# A nanobody at the helix and loop of a DUF2267 protein

A phenylalanine offers its ring where a helix gives way to a loop on the target, a DUF2267 domain-containing protein from Alphaproteobacteria. All structures and binding effects described here are computed predictions, not experimental findings.

Target sequence: MSETQVSALDHTVQETNVWLKELAEDHALGDRPHAYSALRAVLHALRDRLEPEQAVHLGAQLPLLVRGIYYAGWRPADTPDVTRRLDDFEARIAQELFQGFRMDPEATARAVFALMWHRLDFNEIAKVVAELPLPLRALWPEAAQSLAQARAGE

Starting nanobody: QVQLQESGGGLVQAGGSLRLSCAASGNIYRILIMGWYRQAPGKERELVAGITSGGNTNYADSVKGRFTISRDNAKNTVYLQMNSLKPEDTAVYYCAVLARLRGPNRRWYGYWGQGTQVTVSS

Predicted structure:
Amino acid sequence: MSETQVSALDHTVQETNVWLKELAEDHALGDRPHAYSALRAVLHALRDRLEPEQAVHLGAQLPLLVRGIYYAGWRPADTPDVTRRLDDFEARIAQELFQGFRMDPEATARAVFALMWHRLDFNEIAKVVAELPLPLRALWPEAAQSLAQARAGE
Amino acid sequence: QVQLQESGGGLVQAGGSLRLSCAASGNIYRILIMGWYRQAPGKERELVAGITSGGNTNYADSVKGRFTISRDNAKNTVYLQMNSLKPEDTAVYYCAVLARLRGPNRRWYGYWGQGTQVTVSS
């Protein structure tokens, strides 16, 4: 990327590249283009499953460019998609990934959620996880699930 | 593993109709999504329509209102009803499925058919 001479723009590009590198390398999601597709598909499926207010709160935690990816194409009037079944959630991811049948939607979701748990504030992630039905919570790292369960008891 | 048998392609005049079928067989535990792609000469393969196990559909903008996707879960078969065909619909149409096989492996794998030619004459 060319330097923009605007530090916030240069920083968000660098930060996004770090996220994509982690997905591609540490979570075995192929190369950067595959990691990008994975990130986009999972963020969109999660955004669409959350109540709009919670989806906005999550968006505020994302790096600036990742936030742009997350909000792209959002129709808040159509959210939340209130499906509770794991297969239905994974199908939404698969629909966005459909052109590249190389990526397992469940493994893809686990990788992106692990990245989010690693990179974002754990209390904010716990709020997101607590809103989800139990089958979808199981896609998150066990520590995230445990924190979400503890907070639900409050 | 998974075998995809496509049928229903052929030559048709503009304005006509065709119905494509694709039956999936093999060691299948579950099919998450089934659909159709197409590829015209010199162009990239593009999604035409998909349908999830829950019945949710999506269509390429170029075919909305003219094509209808449906599936028969008992037969693991997907159908594409193509109405009001245009010469630009001419392509090889590929069945595609995302499936999980029986056994301890929980991975979803993508499978493709061999393709069936659809030719729409003016």

Numbering runs sequentially along each chain and follows no antibody scheme. The phenylalanine is the target's F98, initially surrounded by the binder's I33, Y37, L47 and A96. Further along the helix, the target's D87 forms a salt bridge with the binder's R30, while the loop residue D104 and its neighbour P105 lie against the binder's W108. Each mutant is made from, and compared with, the parent sequence, meaning the best design so far.

## The surface around the target's F98

G35->K/N56->R is predicted to underperform the parent sequence. In CDR1, the binder's G35 only grazes the target's F98, whereas lysine reaches F101. In CDR2, N56 brushes the target's Q95, and the arginine replacing it lands near the target's R92. Repulsion between these positive charges may outweigh the added packing, although a lysine among hydrophobic groups could also be costly.

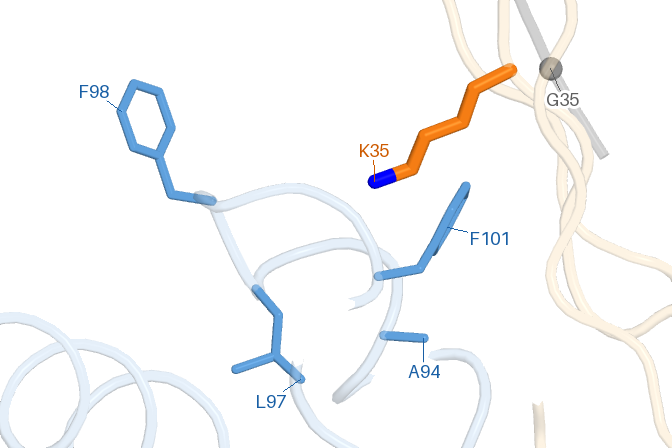
G35->K beside the target's A94, L97, F98 and F101, with the old side chain gray, the new one orange and target residues blue. In every panel, a dashed line is a polar contact in that particular model; the description keeps to bonds found in a majority of the models.

With G50->L/R106->Y, predicted affinity is about maintained. Glycine 50 in CDR2 scarcely meets the target's F98, while leucine rests against Q95. The binder's I33 gives up Q95 and, along with its L98, picks up the target's F101, so packing seems mostly redistributed. Position 106 in CDR3 has no lasting contact as either residue. The parent sequence stays.

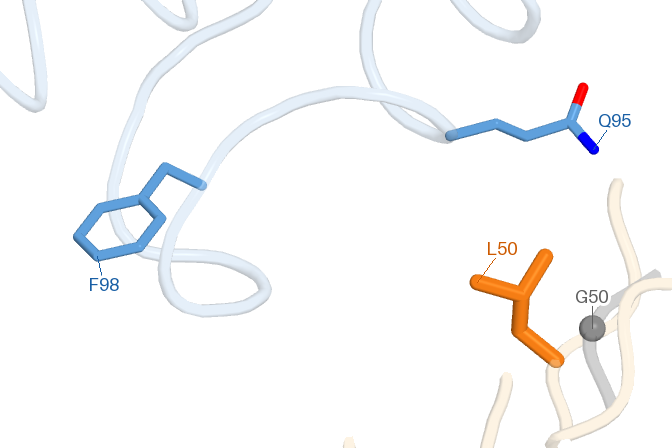
G50->L with the target's Q95 and F98.

## CDR3 and CDR1 at the junction of helix and loop

After R107->Y/G110->E, modelled binding moves sharply downward. Both positions lie in CDR3, where R107 skims the target's D104 and G110 makes no steady contact. The mutant cannot be placed reliably on the target. Its more negative charge may suit this acidic site poorly, or the loop may need glycine's flexibility.

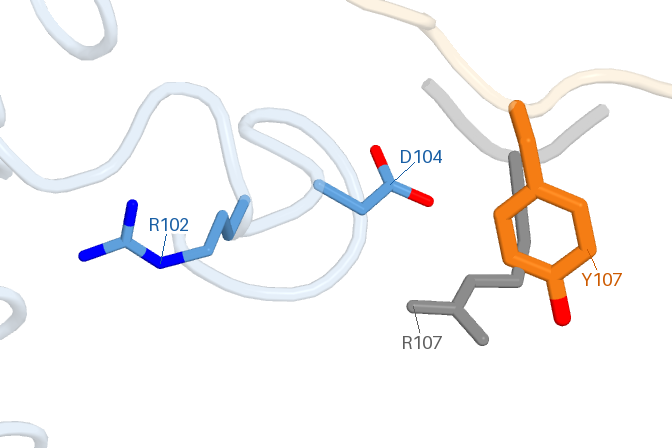
R107->Y with the target's R102 and D104.

L98->F/R107->F is predicted to fall far short of the parent sequence. The binder's L98, in CDR3, lies against the target's P105, and a rigid ring may not fit there. The arginine near the target's D104 is also removed again. With no dependable structure for the mutant, neither explanation can be singled out.

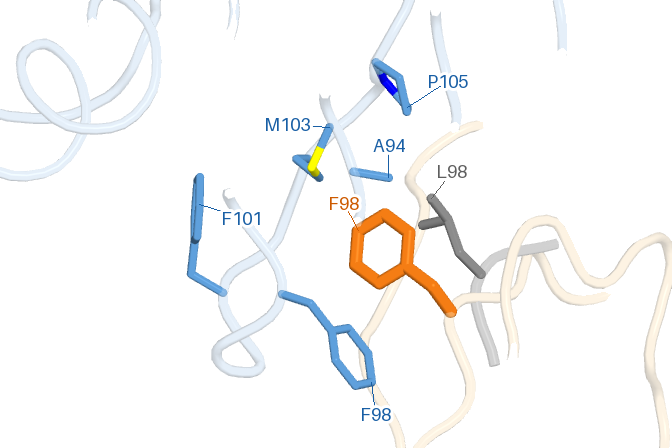
The binder's L98->F among the target's A94, F98, F101, M103 and P105.

With I33->M/Y109->L, predicted affinity improves. Methionine 33 in CDR1 keeps isoleucine's contacts with the target's A94 and Q95 but exchanges F98 for F101. In CDR3, Y109 has no stable partner, while leucine lightly touches F101, against which the binder's Y37 and L98 now also settle. Hydrophobic packing around this ring may explain the gain, and the pair enters the parent sequence.

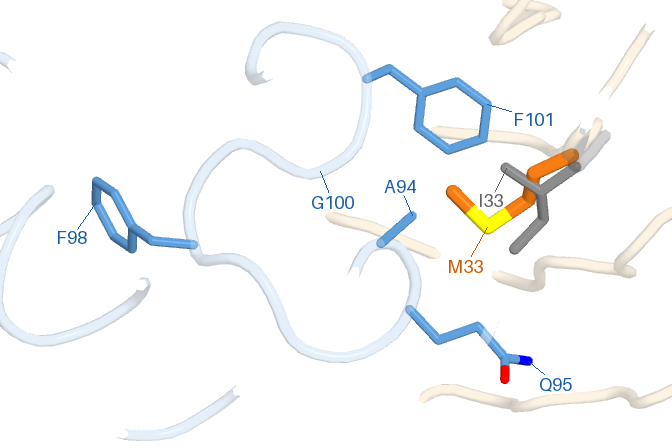
I33->M with the target's A94, Q95, F98 and F101.

After M33->I/L98->D, computed binding moves upward. The binder shifts on the target, and its restored I33 returns from the target's F101 to F98. The binder's Y37 follows, regaining a hydrogen bond to the F98 backbone. At binder position 98, leucine's packing against F101 and P105 gives way to an aspartate that touches the target's F98 and forms a salt bridge with R102. This charge pair plausibly favors the new arrangement, though its effect is not isolated. The parent sequence now differs from the start by L98->D/Y109->L.

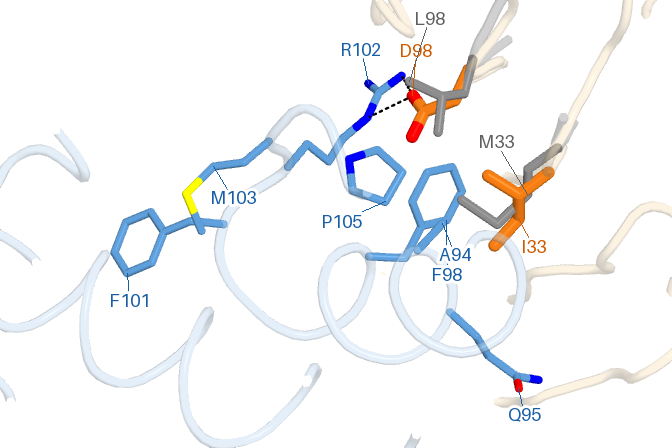
M33->I/L98->D with the target's A94, Q95, F98, F101, R102 and P105.

L32->T/Y111->F is expected to perform far below the parent sequence. The binder's L32, in CDR1, spreads across the target's D87, E90, A91, A94 and P105, and Y111, in CDR3, makes a backbone hydrogen bond to R102. No trustworthy arrangement emerges for the mutant. Phenylalanine could in principle keep a backbone bond, so suspicion leans toward the shorter, polar threonine, but either change may contribute.

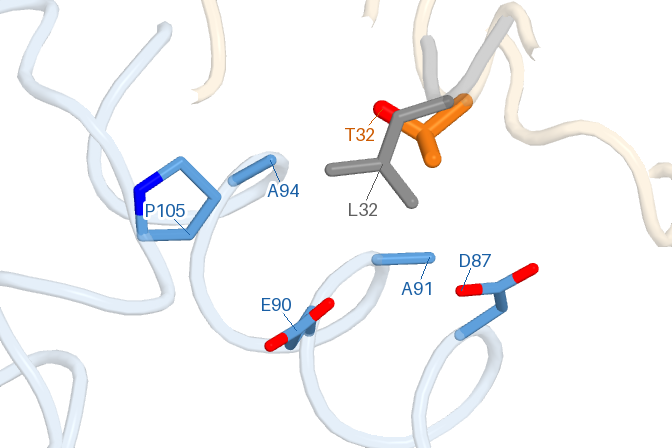
L32->T, laid onto the parent's pose, with the target's D87, E90, A91, A94 and P105.

## CDR2 along the helix

With S53->N/N56->S, predicted affinity rises. In the parent's CDR2, S53 and N56 merely graze the target's A91 and Q95, respectively. The longer asparagine at 53 now hydrogen bonds to D87, and the shorter serine at 56 to Q95. Each neutral polar group appears to have the reach its partner requires, and both mutations are carried forward.

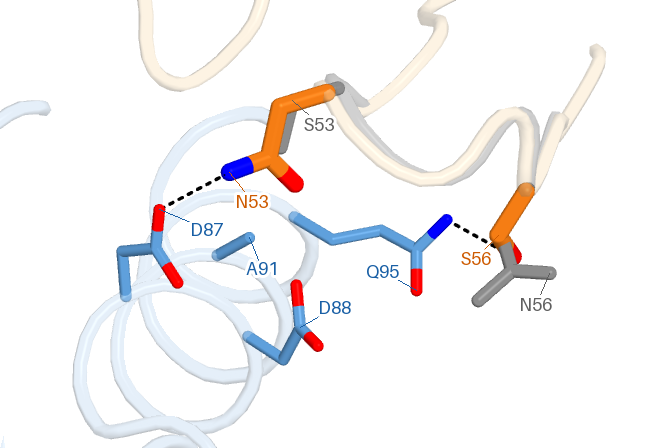
S53->N/N56->S with the target's D87, D88, A91 and Q95.

After R30->N/N53->E, modelled binding drops steeply. The target's D87 loses its salt bridge from R30 in CDR1 and its hydrogen bond from N53, and neither replacement finds a steady partner. Glutamate is probably repelled by this acidic stretch. The binder's L32 also leaves D87 and E90, and a new salt bridge from the binder's R100 to E90 does not make up the difference.

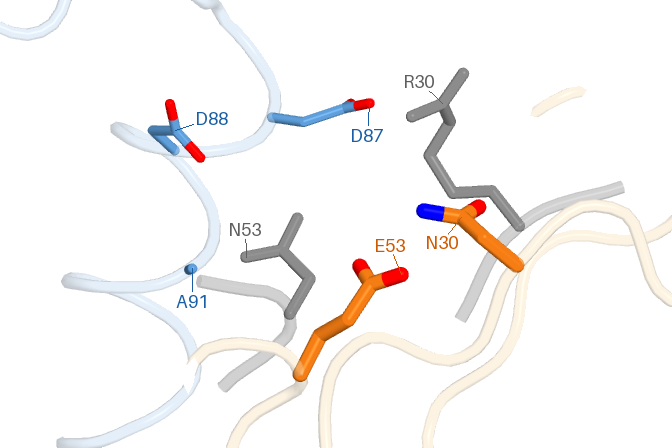
R30->N/N53->E with the target's D87, D88 and A91.

N53->D/S56->L is predicted to trail the parent sequence by a wide margin. Aspartate has asparagine's shape but lacks its hydrogen bond donor, and it disengages from the target's D87. Leucine 56 still lies against the target's Q95 but cannot hydrogen bond through its side chain. The binder's L32 sheds much of its packing, and new salt bridges, from the binder's R30 to D88 and R100 to D87, apparently fail to compensate.

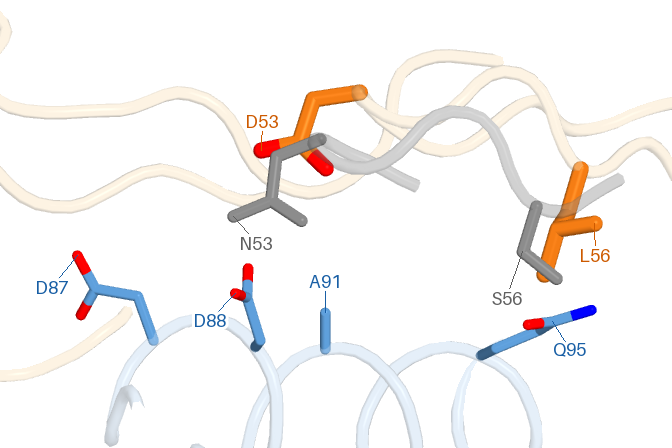
N53->D/S56->L with the target's D87, D88, A91 and Q95.

## The aromatic residues of CDR3

With M34->R/Y111->E, predicted affinity worsens greatly. The binder's M34, in CDR1, hardly meets the target's F98, and this position usually points into a nanobody's core, where arginine would be poorly tolerated. Glutamate at 111 might also disturb the backbone that bonds to the target's R102. Both ideas are tentative, since the mutant's placement is uncertain.

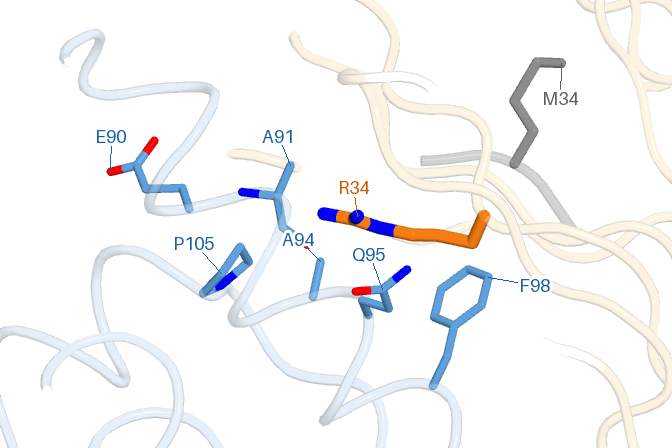
M34->R, laid onto the parent's pose, with the target's A91, A94, Q95 and F98.

After T57->V/W108->Y, computed binding falls a long way. Position 57 in CDR2 only brushes the target's Q95 either way. At 108, tyrosine keeps the backbone hydrogen bond to the target's D104 and the contact with P105, but loses tryptophan's hydrogen bond to E90 and its packing against D104. The binder's S56 and N58 also release Q95. The smaller ring seems unable to span helix and loop as the indole does.

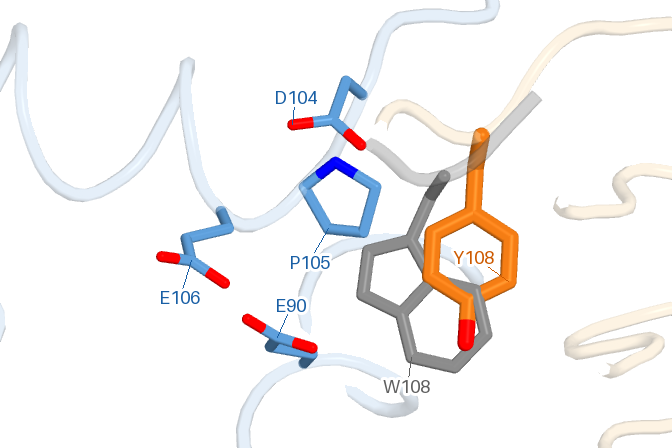
W108->Y with the target's E90, D104, P105 and E106.

N58->M/W108->Y is predicted to underperform the parent sequence heavily. Methionine 58 in CDR2 extends asparagine's contact with the target's Q95 to F98 and Q99. Yet tyrosine 108 shows the same losses as before, and the binder's S56 again gives up its bond to Q95. The recurrence points toward the missing tryptophan, although that mutation is never made alone.

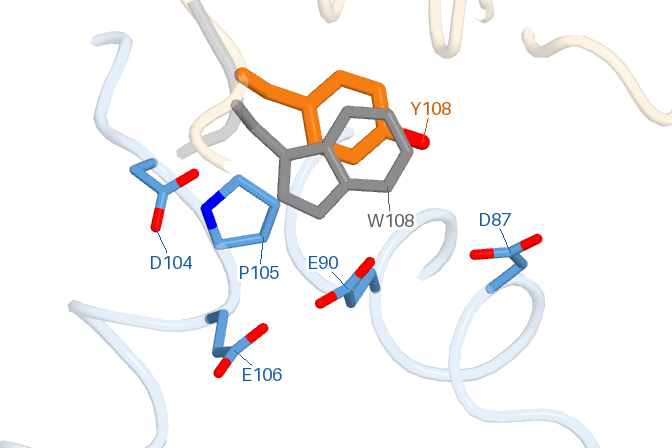
W108->Y with the target's D87, E90, D104, P105 and E106.

With I33->M/Y111->D, expected affinity is much reduced. In the parent, I33 rests on the target's A94, Q95 and F98, and the Y111 backbone bonds to R102. The mutant's contacts cannot be assigned reliably. Methionine 33 belongs to an earlier improvement, which makes the loss of tyrosine the likelier cause, though the interface has shifted since then.

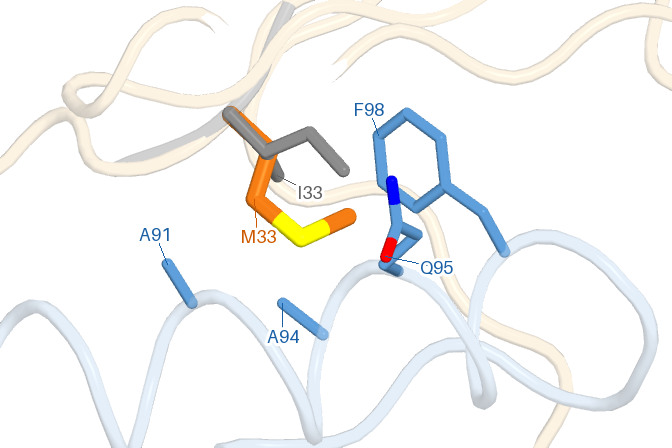
I33->M, laid onto the parent's pose, with the target's A91, A94, Q95 and F98.

After M34->F/W108->N, modelled binding moves far downward. No convincing complex is obtained. Asparagine is probably too small to replace the tryptophan across the target's E90, D104 and P105, while phenylalanine at 34, a position that scarcely reaches the target, may strain the binder's core.

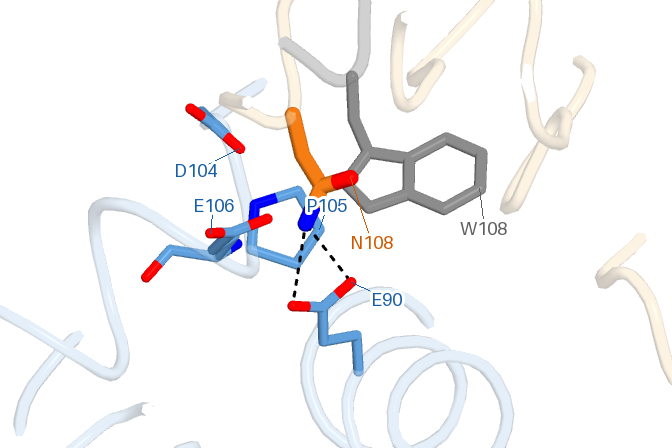
W108->N with the target's E90, D104, P105 and E106.

## The whole interface

The best design carries S53->N/N56->S/L98->D/Y109->L. It is predicted to bind far better than the starting nanobody, and its interface is modelled with confidence.

Its sequence: QVQLQESGGGLVQAGGSLRLSCAASGNIYRILIMGWYRQAPGKERELVAGITNGGSTNYADSVKGRFTISRDNAKNTVYLQMNSLKPEDTAVYYCAVDARLRGPNRRWLGYWGQGTQVTVSS

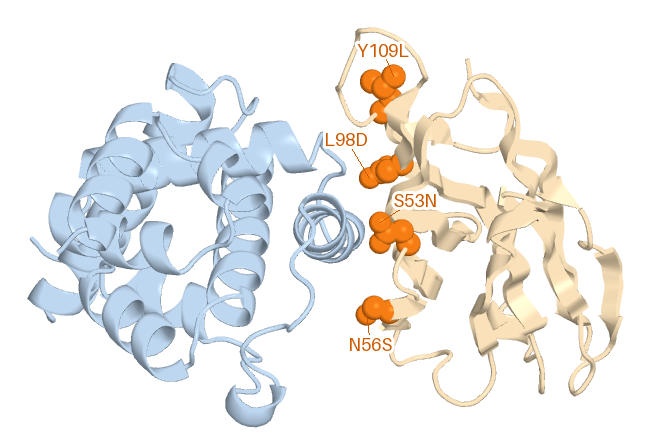
The final complex, with the target pale blue, the binder pale orange and side chains that differ from the start as orange spheres.

The predictions favor a binder with a hydrophobic centre and well-matched polar groups around it. Its I33, Y37, L47 and A96 enclose the target's F98, while L32 covers the helix. Tryptophan at 108 links the target's E90 to D104 and P105. The target's R102 suits an aspartate at binder position 98, backed by W112 and by backbone bonds from V97 and Y111.

Toward the acidic residues, the predictions favor positive charges and hydrogen bond donors: the binder's R30 and N53 for D87, and R100 for E106. A small hydroxyl side chain at 56 suits the target's Q95.

They disfavor acids at binder position 53, arginine or leucine at 56, smaller residues at 32 and 108, and the replacements tried for M34, R107 and Y111. Because every mutation comes with a partner, these preferences are inferences, firmest where the same loss of contact recurs, as at 53 and 108.